A glutamate on a helix of 3-dehydroquinate dehydratase from Acaryochloris marina, the target here, offers a negative charge beside an exposed β-strand. A 67-residue minibinder is modelled against this site. Every effect described comes from a computed assessment of a predicted structure, and neither structures nor outcomes are measured.

Target sequence: MSRPSILVLHGPNLNLLGQREPGIYGSVTLEKINQQLLSLAESLKCNIEFYQSNHEGNLVDSIQEALGCHNGILINAAAYTHTSVAIRDALAAVAIPAVEVHLSNIYRREDFRHHSFIAPIVIGQISGFGAQSYSLGLQALIHHLQTQT

Starting binder: VSEDDFYRGKYFVREDGRELTREERREVRKYIYALQWRPSKKSYLFLPKKEGLKALKEKFGVKEVLQ

A model of the two together, with the target as the first chain:
């Protein structure tokens, strides 16, 4: 495979990381997460693009746009993880390998967070390691893409 | 492309507050290693390929940053 391109999607409220609930998520910001992933992408020899939206439709549109442009999707759909058939169906329709990530361990939180609409259509999930969930997810995604050739 | 060009940290920004359109993003991807929309700053951060910098400046009005 030539140099793979990865789309990183951040769902609602993740733009506020470091301002709210530091006891759950620590003090890390979304910008710091993206910077760490950019550095990792350099070492993994992949292109990387970051997008955050609070709007379900914008996330759906970004997933659709990835078809023909990106080889893999790293997604933290935040609250939409637990509610969005639309995001699930978009990921299934483009059939681009996707990894689901969460900063917190969702099984230690409220019962309504224990179900993921996304889980059945992604290649794997990583949750509970803070910002490292993204880094581990990117590595797993690149490894998957390399082994599919 | 040289790892030295990529590692020299020549990030480029566009600070007009406007998200790129779908067609603009398609074009930009030809010239970059990385693209980041920074919602807190309402700006893009670009990491250009060496050969793509001229096109980014001409087509998208990007400016070099030292970081």

That glutamate is Glu65. At the start, binder Arg25 forms a salt bridge with it, and Arg29 bridges to it and to target Glu49. The binder's second strand, through Tyr33 and Leu35, makes backbone hydrogen bonds with target Ile48 and Phe50. All substitutions are in the binder, and each design is made from and compared with the reference, the best design so far.

## Design 1

What does Ile32Val do in the loop before the second strand?

Prediction: It is expected to help, and this design becomes the reference. Isoleucine only grazes target Asn47, as does the smaller valine, so the contacts do not explain the gain.

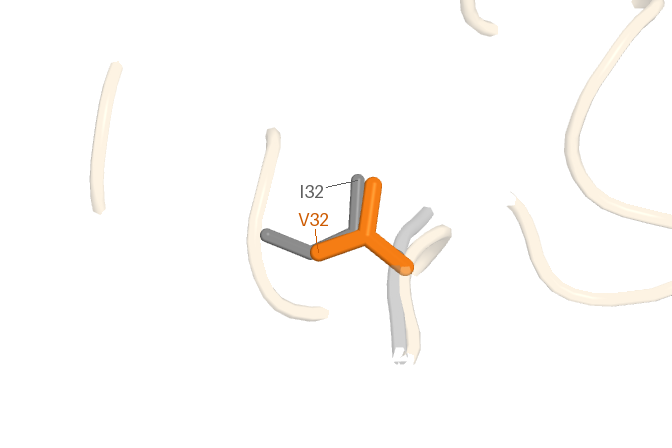
Ile32Val, with no target residue near enough to draw; close-ups show old side chains in gray, new ones in orange and target residues in blue. Dashes in these pictures mark polar contacts in a single prediction; the text counts only contacts that most of the models share.

## Design 2

How does Leu35Val fare in the second strand?

Prediction: Predicted binding is reduced. Valine keeps the backbone hydrogen bonds to target Ile48 and Phe50 and still rests against Glu49, but binder Arg8 loses a salt bridge to target Glu42. The shorter side chain may fit less well.

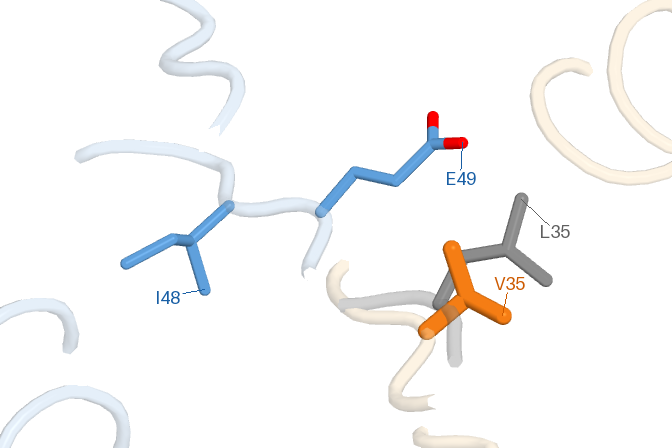
Leu35Val with target Ile48 and Glu49.

## Design 3

What follows from Arg25Ala/Ala34Tyr/Gln36Asn, in the second helix and strand?

Prediction: This is a far poorer predicted binder, with no reliable placement on the target. Alanine cannot replace Arg25's salt bridge to target Glu65. Tyrosine adds bulk where Ala34 brushes target Leu38 and Ile48, and asparagine shortens a side chain lying against target Phe50. Any could contribute.

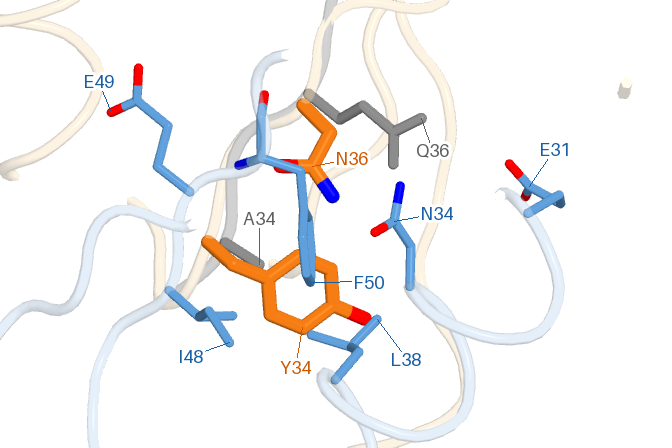
Ala34Tyr/Gln36Asn overlaid on the reference pose, near target Leu38, Ile48 and Phe50.

## Design 4

What about Leu35Asn in the second strand?

Prediction: It is expected to hurt badly, and the binder's position becomes uncertain. Leucine lies against target Glu49 while its backbone pairs with Ile48 and Phe50. Asparagine is polar and less suited to strands. Together with valine, this suggests that a long nonpolar side chain fits best.

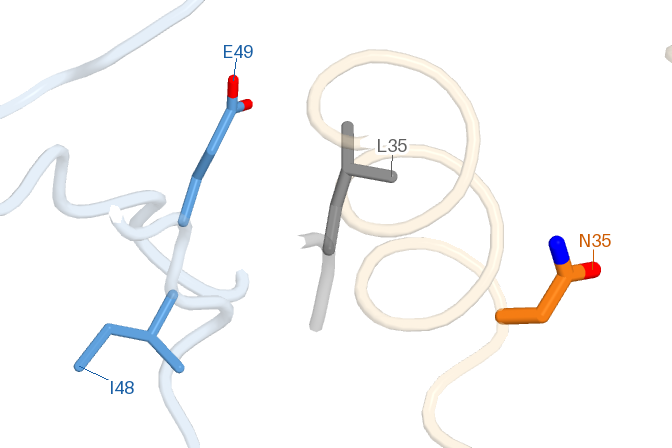
Leu35Asn overlaid on the reference pose, with target Ile48 and Glu49.

## Design 5

How does Asp4Ser/Arg29Glu/Tyr33Leu, spanning two helices and the second strand, compare?

Prediction: Predicted binding is greatly reduced, and no convincing complex forms. Asp4 only skims target Gln35, while Tyr33 leans on target Arg3 and pairs with Ile48. Arg29 bridges target Glu49 and Glu65, so repulsion of a glutamate there is a plausible, though unisolated, cause.

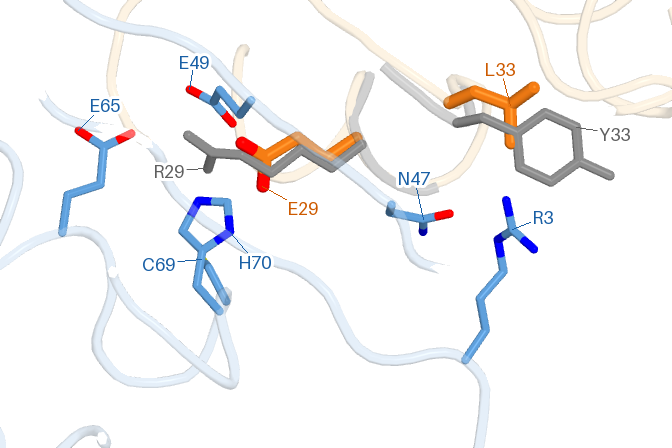
Arg29Glu/Tyr33Leu overlaid on the reference pose, near target Arg3, Glu49 and Glu65.

## Design 6

What does Phe6His/Tyr7Gln/Arg29Tyr do in the first and second helices?

Prediction: The design is a much poorer predicted binder, without a dependable pose. Phe6 lightly touches target Ser39, and Tyr7 sits against target Leu38; their replacements are smaller and more polar. Tyrosine also lacks the charge that links Arg29 to target Glu49 and Glu65. These effects cannot be separated.

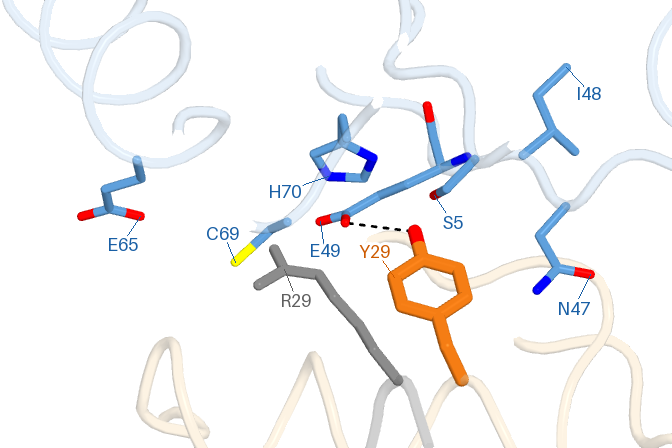
Arg29Tyr with target Glu49, Glu65, Cys69 and His70.

## Design 7

What happens with Ala34Gln alone in the second strand?

Prediction: It is expected to hurt greatly, leaving the binder's placement unresolved. Alanine makes only slight contact with target Leu38 and Ile48. A longer, polar side chain probably finds too little room beside these nonpolar residues.

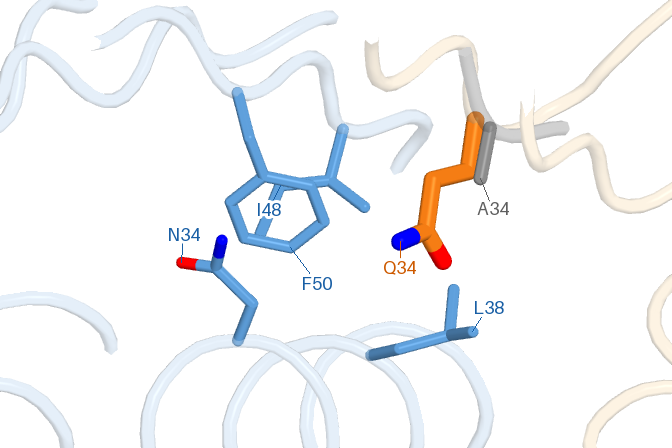
Ala34Gln overlaid on the reference pose, near target Leu38, Ile48 and Phe50.

## Design 8

How does Asp4Glu/Tyr33Arg/Phe46Ile, in the first helix and the second and third strands, fare?

Prediction: Predicted binding is improved, and all three substitutions enter the reference. Arg33 keeps tyrosine's backbone bond to target Ile48 and its contact with Arg3, despite their like charges. Glu4 gives up a faint contact with target Gln35, and position 46 has no lasting contact before or after. Binder Phe6 gains packing against target Leu38, while binder Arg8 loses its bridge to Glu42. No single substitution can take the credit.

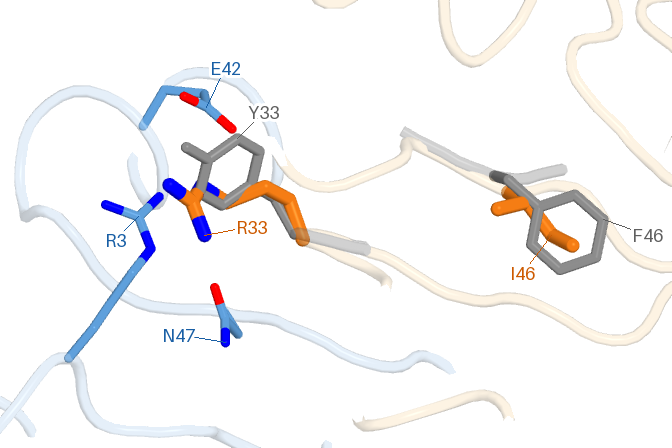
Tyr33Arg/Phe46Ile with target Arg3, Glu42 and Asn47.

## Design 9

What comes of Tyr7Leu/Arg8Gly/Ser40Lys, in the first helix and two loops?

Prediction: Predicted binding is sharply reduced, and the pose cannot be trusted. Of the replaced residues, only Tyr7 consistently meets the target, at Glu31 and Gln35. Losing its ring may matter, as may glycine's flexibility, but neither is tested alone.

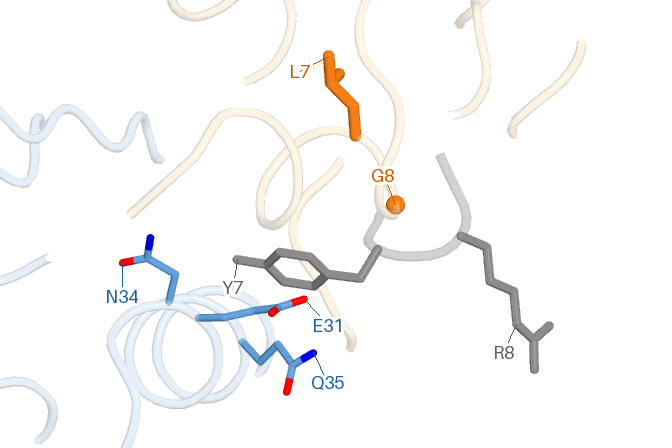
Tyr7Leu/Arg8Gly overlaid on the reference pose, near target Glu31, Asn34 and Gln35.

## Design 10

What does Ala34Ile do in the second strand?

Prediction: This is a far poorer predicted binder. Isoleucine meets target Glu49 instead of Leu38 and Ile48, and binder Arg33 and Leu35 lose their backbone bonds to Ile48. New contacts, including a hydrogen bond from binder Arg22 to target Gln64, do not compensate. The added bulk appears to displace the strand.

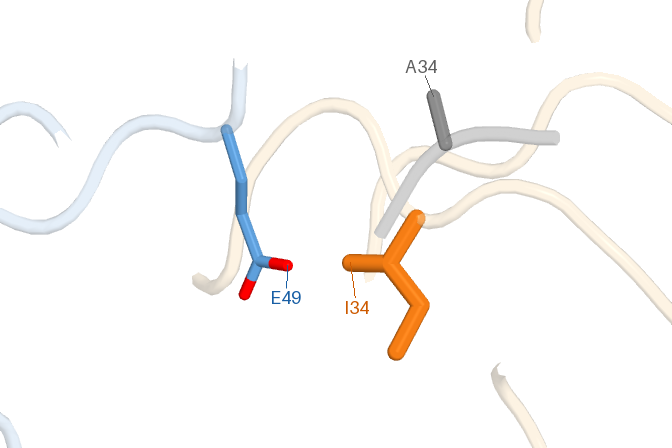
Ala34Ile with target Glu49, the reference binder overlaid on the new pose.

## Design 11

How does Arg14Ile fare in the first strand?

Prediction: It is expected to help and is carried into the reference. Neither side chain holds a contact with the target, but binder Trp37 now settles against target Tyr51. Isoleucine favors strands, so it may act indirectly by steadying the binder's sheet.

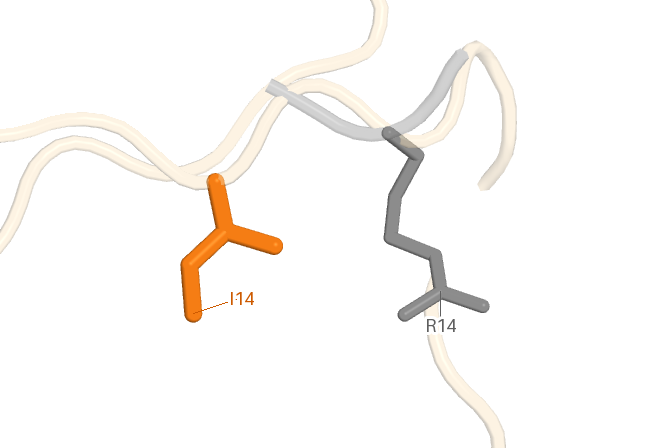
Arg14Ile, with the previous binder overlaid on the new pose and no target residue near enough to draw.

## Design 12

What does Glu4Met do in the first helix?

Prediction: Predicted binding is essentially unchanged, so Glu4 stays. Neither the charged nor the nonpolar side chain makes lasting contact with the target.

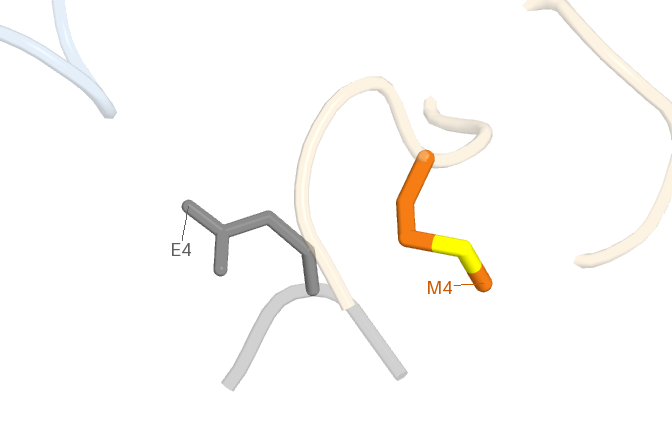
Glu4Met, with the reference binder overlaid on the new pose and no target residue near enough to draw.

## Design 13

What follows from Glu3Asp/Leu35Val/Gln36Arg, in the first helix and second strand?

Prediction: The combination is expected to hurt. Position 3 stays out of contact, and Val35 preserves the strand pairing. Arg36 remains against target Phe50 but trades glutamine's hydrogen bond to Asn34 for a salt bridge to Glu31. Binder Arg29 gains a hydrogen bond to target His70, while binder Arg33 loses the bridge to target Glu42 that it has in the reference. Leu35Val is a likely contributor, given design 2.

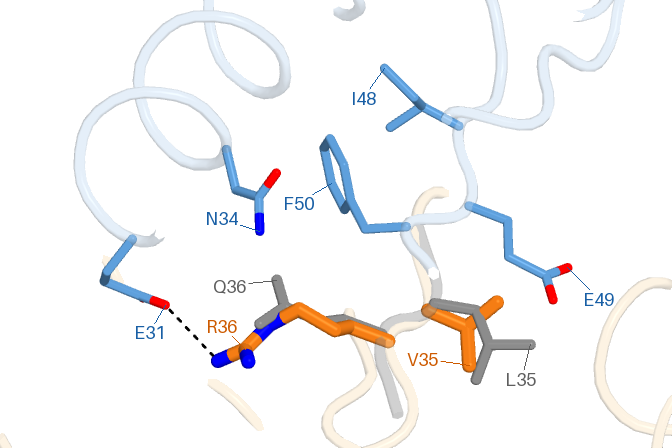
Leu35Val/Gln36Arg with target Glu31, Asn34, Ile48, Glu49 and Phe50.

## Design 14

What about Ala34Phe in the second strand?

Prediction: Predicted binding is heavily reduced, with no credible docking arrangement. A ring could suit nonpolar target Leu38 and Ile48 chemically, but the space alanine occupies beside them seems too small.

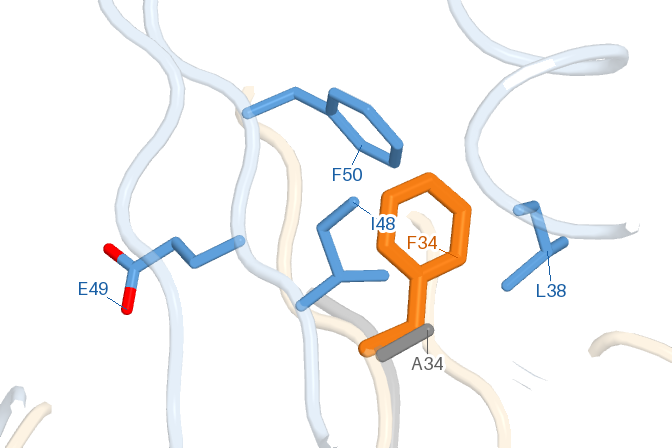
Ala34Phe overlaid on the reference pose, near target Leu38, Ile48 and Phe50.

## Design 15

How does Glu4Arg, a charge reversal in the first helix, compare?

Prediction: It is expected neither to help nor to hurt, and Glu4 remains. Like glutamate and methionine, arginine finds no persistent partner on the target.

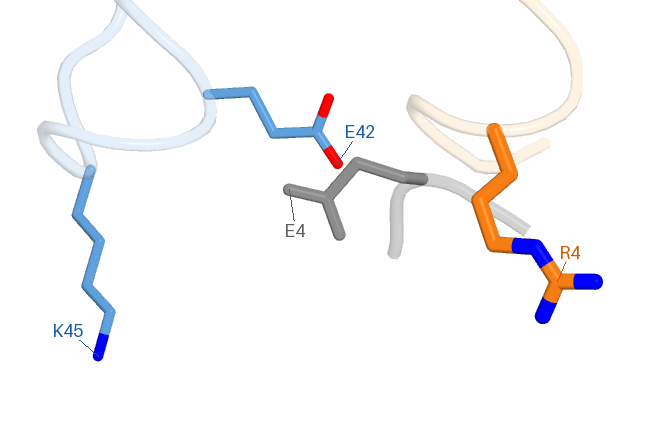
Glu4Arg with target Glu42 and Lys45.

## Design 16

What does Glu3Asp do alone in the first helix?

Prediction: This is about as good a predicted binder, and the reference stands. Neither acid engages the target steadily, which points to the strand substitutions as the source of design 13's loss.

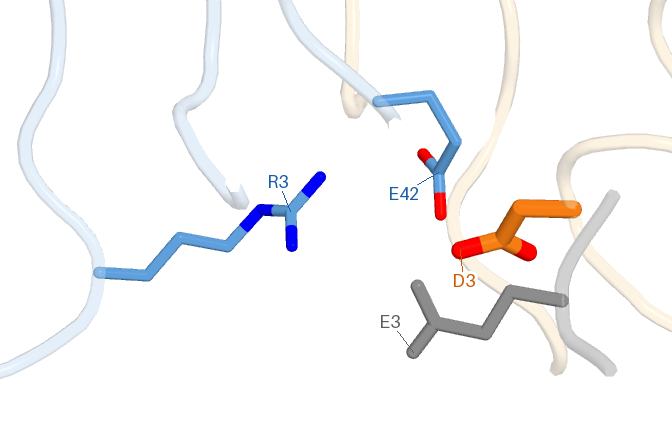
Glu3Asp with target Arg3 and Glu42.

## Design 17

How does Glu19Phe/Arg26Ala/Leu47Glu, in a loop, the second helix and the third strand, fare?

Prediction: Predicted binding is reduced. Phe19 adds a contact with target Tyr51, but Ala26 loses arginine's hydrogen bonds to the backbone of target Glu65 and Leu67 and its packing against Cys69. Binder Arg29 also leaves Cys69. Glu47 puts a negative charge near target Glu42, which leucine only brushed. Lost bonds and repulsion may both contribute.

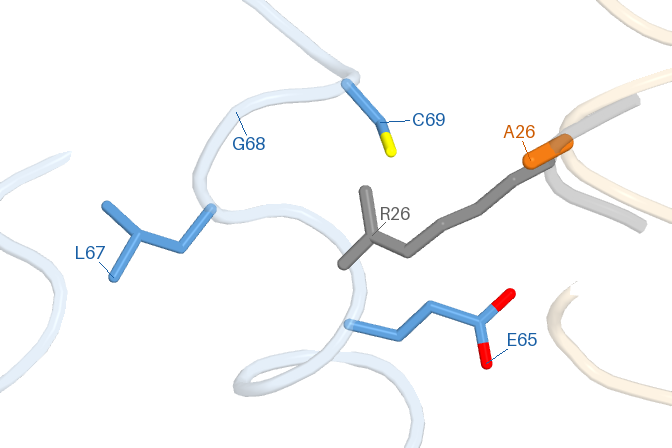
Arg26Ala with target Glu65, Leu67, Gly68 and Cys69.

## Design 18

What happens with Ala34Thr in the second strand?

Prediction: It is expected to hurt severely. Threonine presses more closely on target Leu38 and Ile48, but binder Arg26 loses its hold on target Leu67 and Cys69, and binder Arg33 its bridge to target Glu42. Even modest bulk here seems to shift the binder.

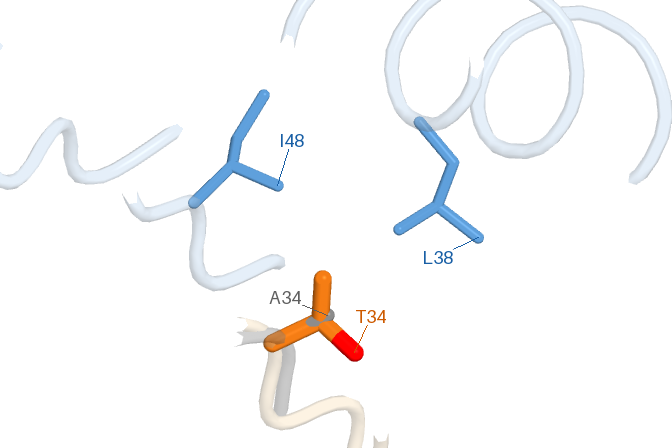
Ala34Thr with target Leu38 and Ile48.

## Design 19

What does Glu19Arg/Arg26His/Arg29Glu do in the second helix and the loop before it?

Prediction: The result is a much poorer predicted binder whose pose is undetermined. Glu19 has no regular contact to lose. Histidine lacks Arg26's reach toward the backbone of target Glu65 and Leu67, and Glu29 would face target Glu49 and Glu65 with like charge. Repulsion is plausible, though again not isolated.

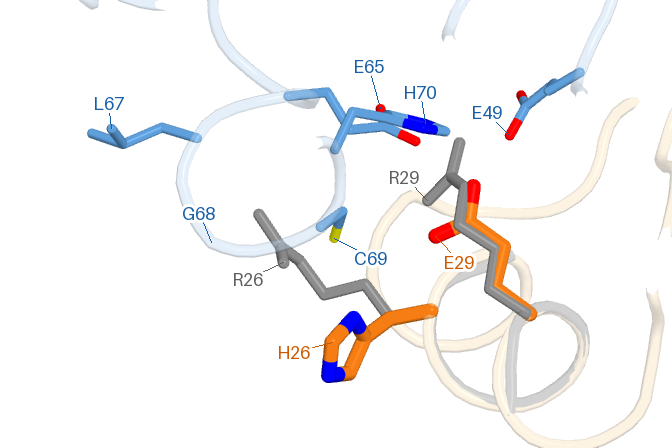
Arg26His/Arg29Glu overlaid on the reference pose, near target Glu49, Glu65, Leu67 and Cys69.

## The final design

Design 11 is the best overall, carrying Asp4Glu/Arg14Ile/Ile32Val/Tyr33Arg/Phe46Ile. It is a far better predicted binder than the start, and its modelled interface is confident.

Final binder: VSEEDFYRGKYFVIEDGRELTREERREVRKYVRALQWRPSKKSYLILPKKEGLKALKEKFGVKEVLQ

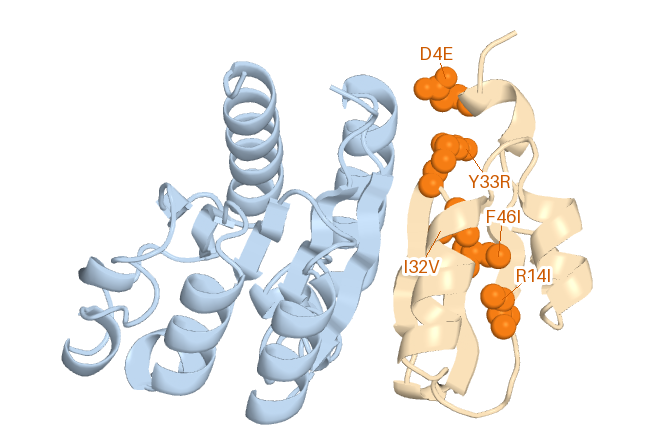
The final complex, with the target pale blue, the binder pale orange and side chains that differ from the start as orange spheres.

## What the target wants

The predictions favor a binder strand paired with target Ile48 and Phe50 through the backbone of positions 33 and 35. Between them, position 34 needs to stay small, as every larger replacement for alanine fares far worse. Leucine is preferred at 35 over valine or asparagine. Along the same strand, binder Arg33 reaches target Glu42, Gln36 meets target Asn34 and Phe50, and Trp37 rests against target Tyr51.

The predictions also favor long, positive side chains on the second helix. Binder Arg22, Arg25 and Arg29 form salt bridges with target Glu65, Arg29 also with Glu49, and Arg26 bonds to the backbone of target Glu65 and Leu67. Every design replacing Arg25, Arg26 or Arg29 is poorer, though each carries other substitutions.

Away from the main contacts, Val32 and Ile14 are favored, while positions 3 and 4 tolerate the single substitutions tried. The features to avoid are bulk at 34, a short or polar side chain at 35 and, less certainly, loss of Tyr7 or acidic residues at 29 and 47 facing the target's glutamates.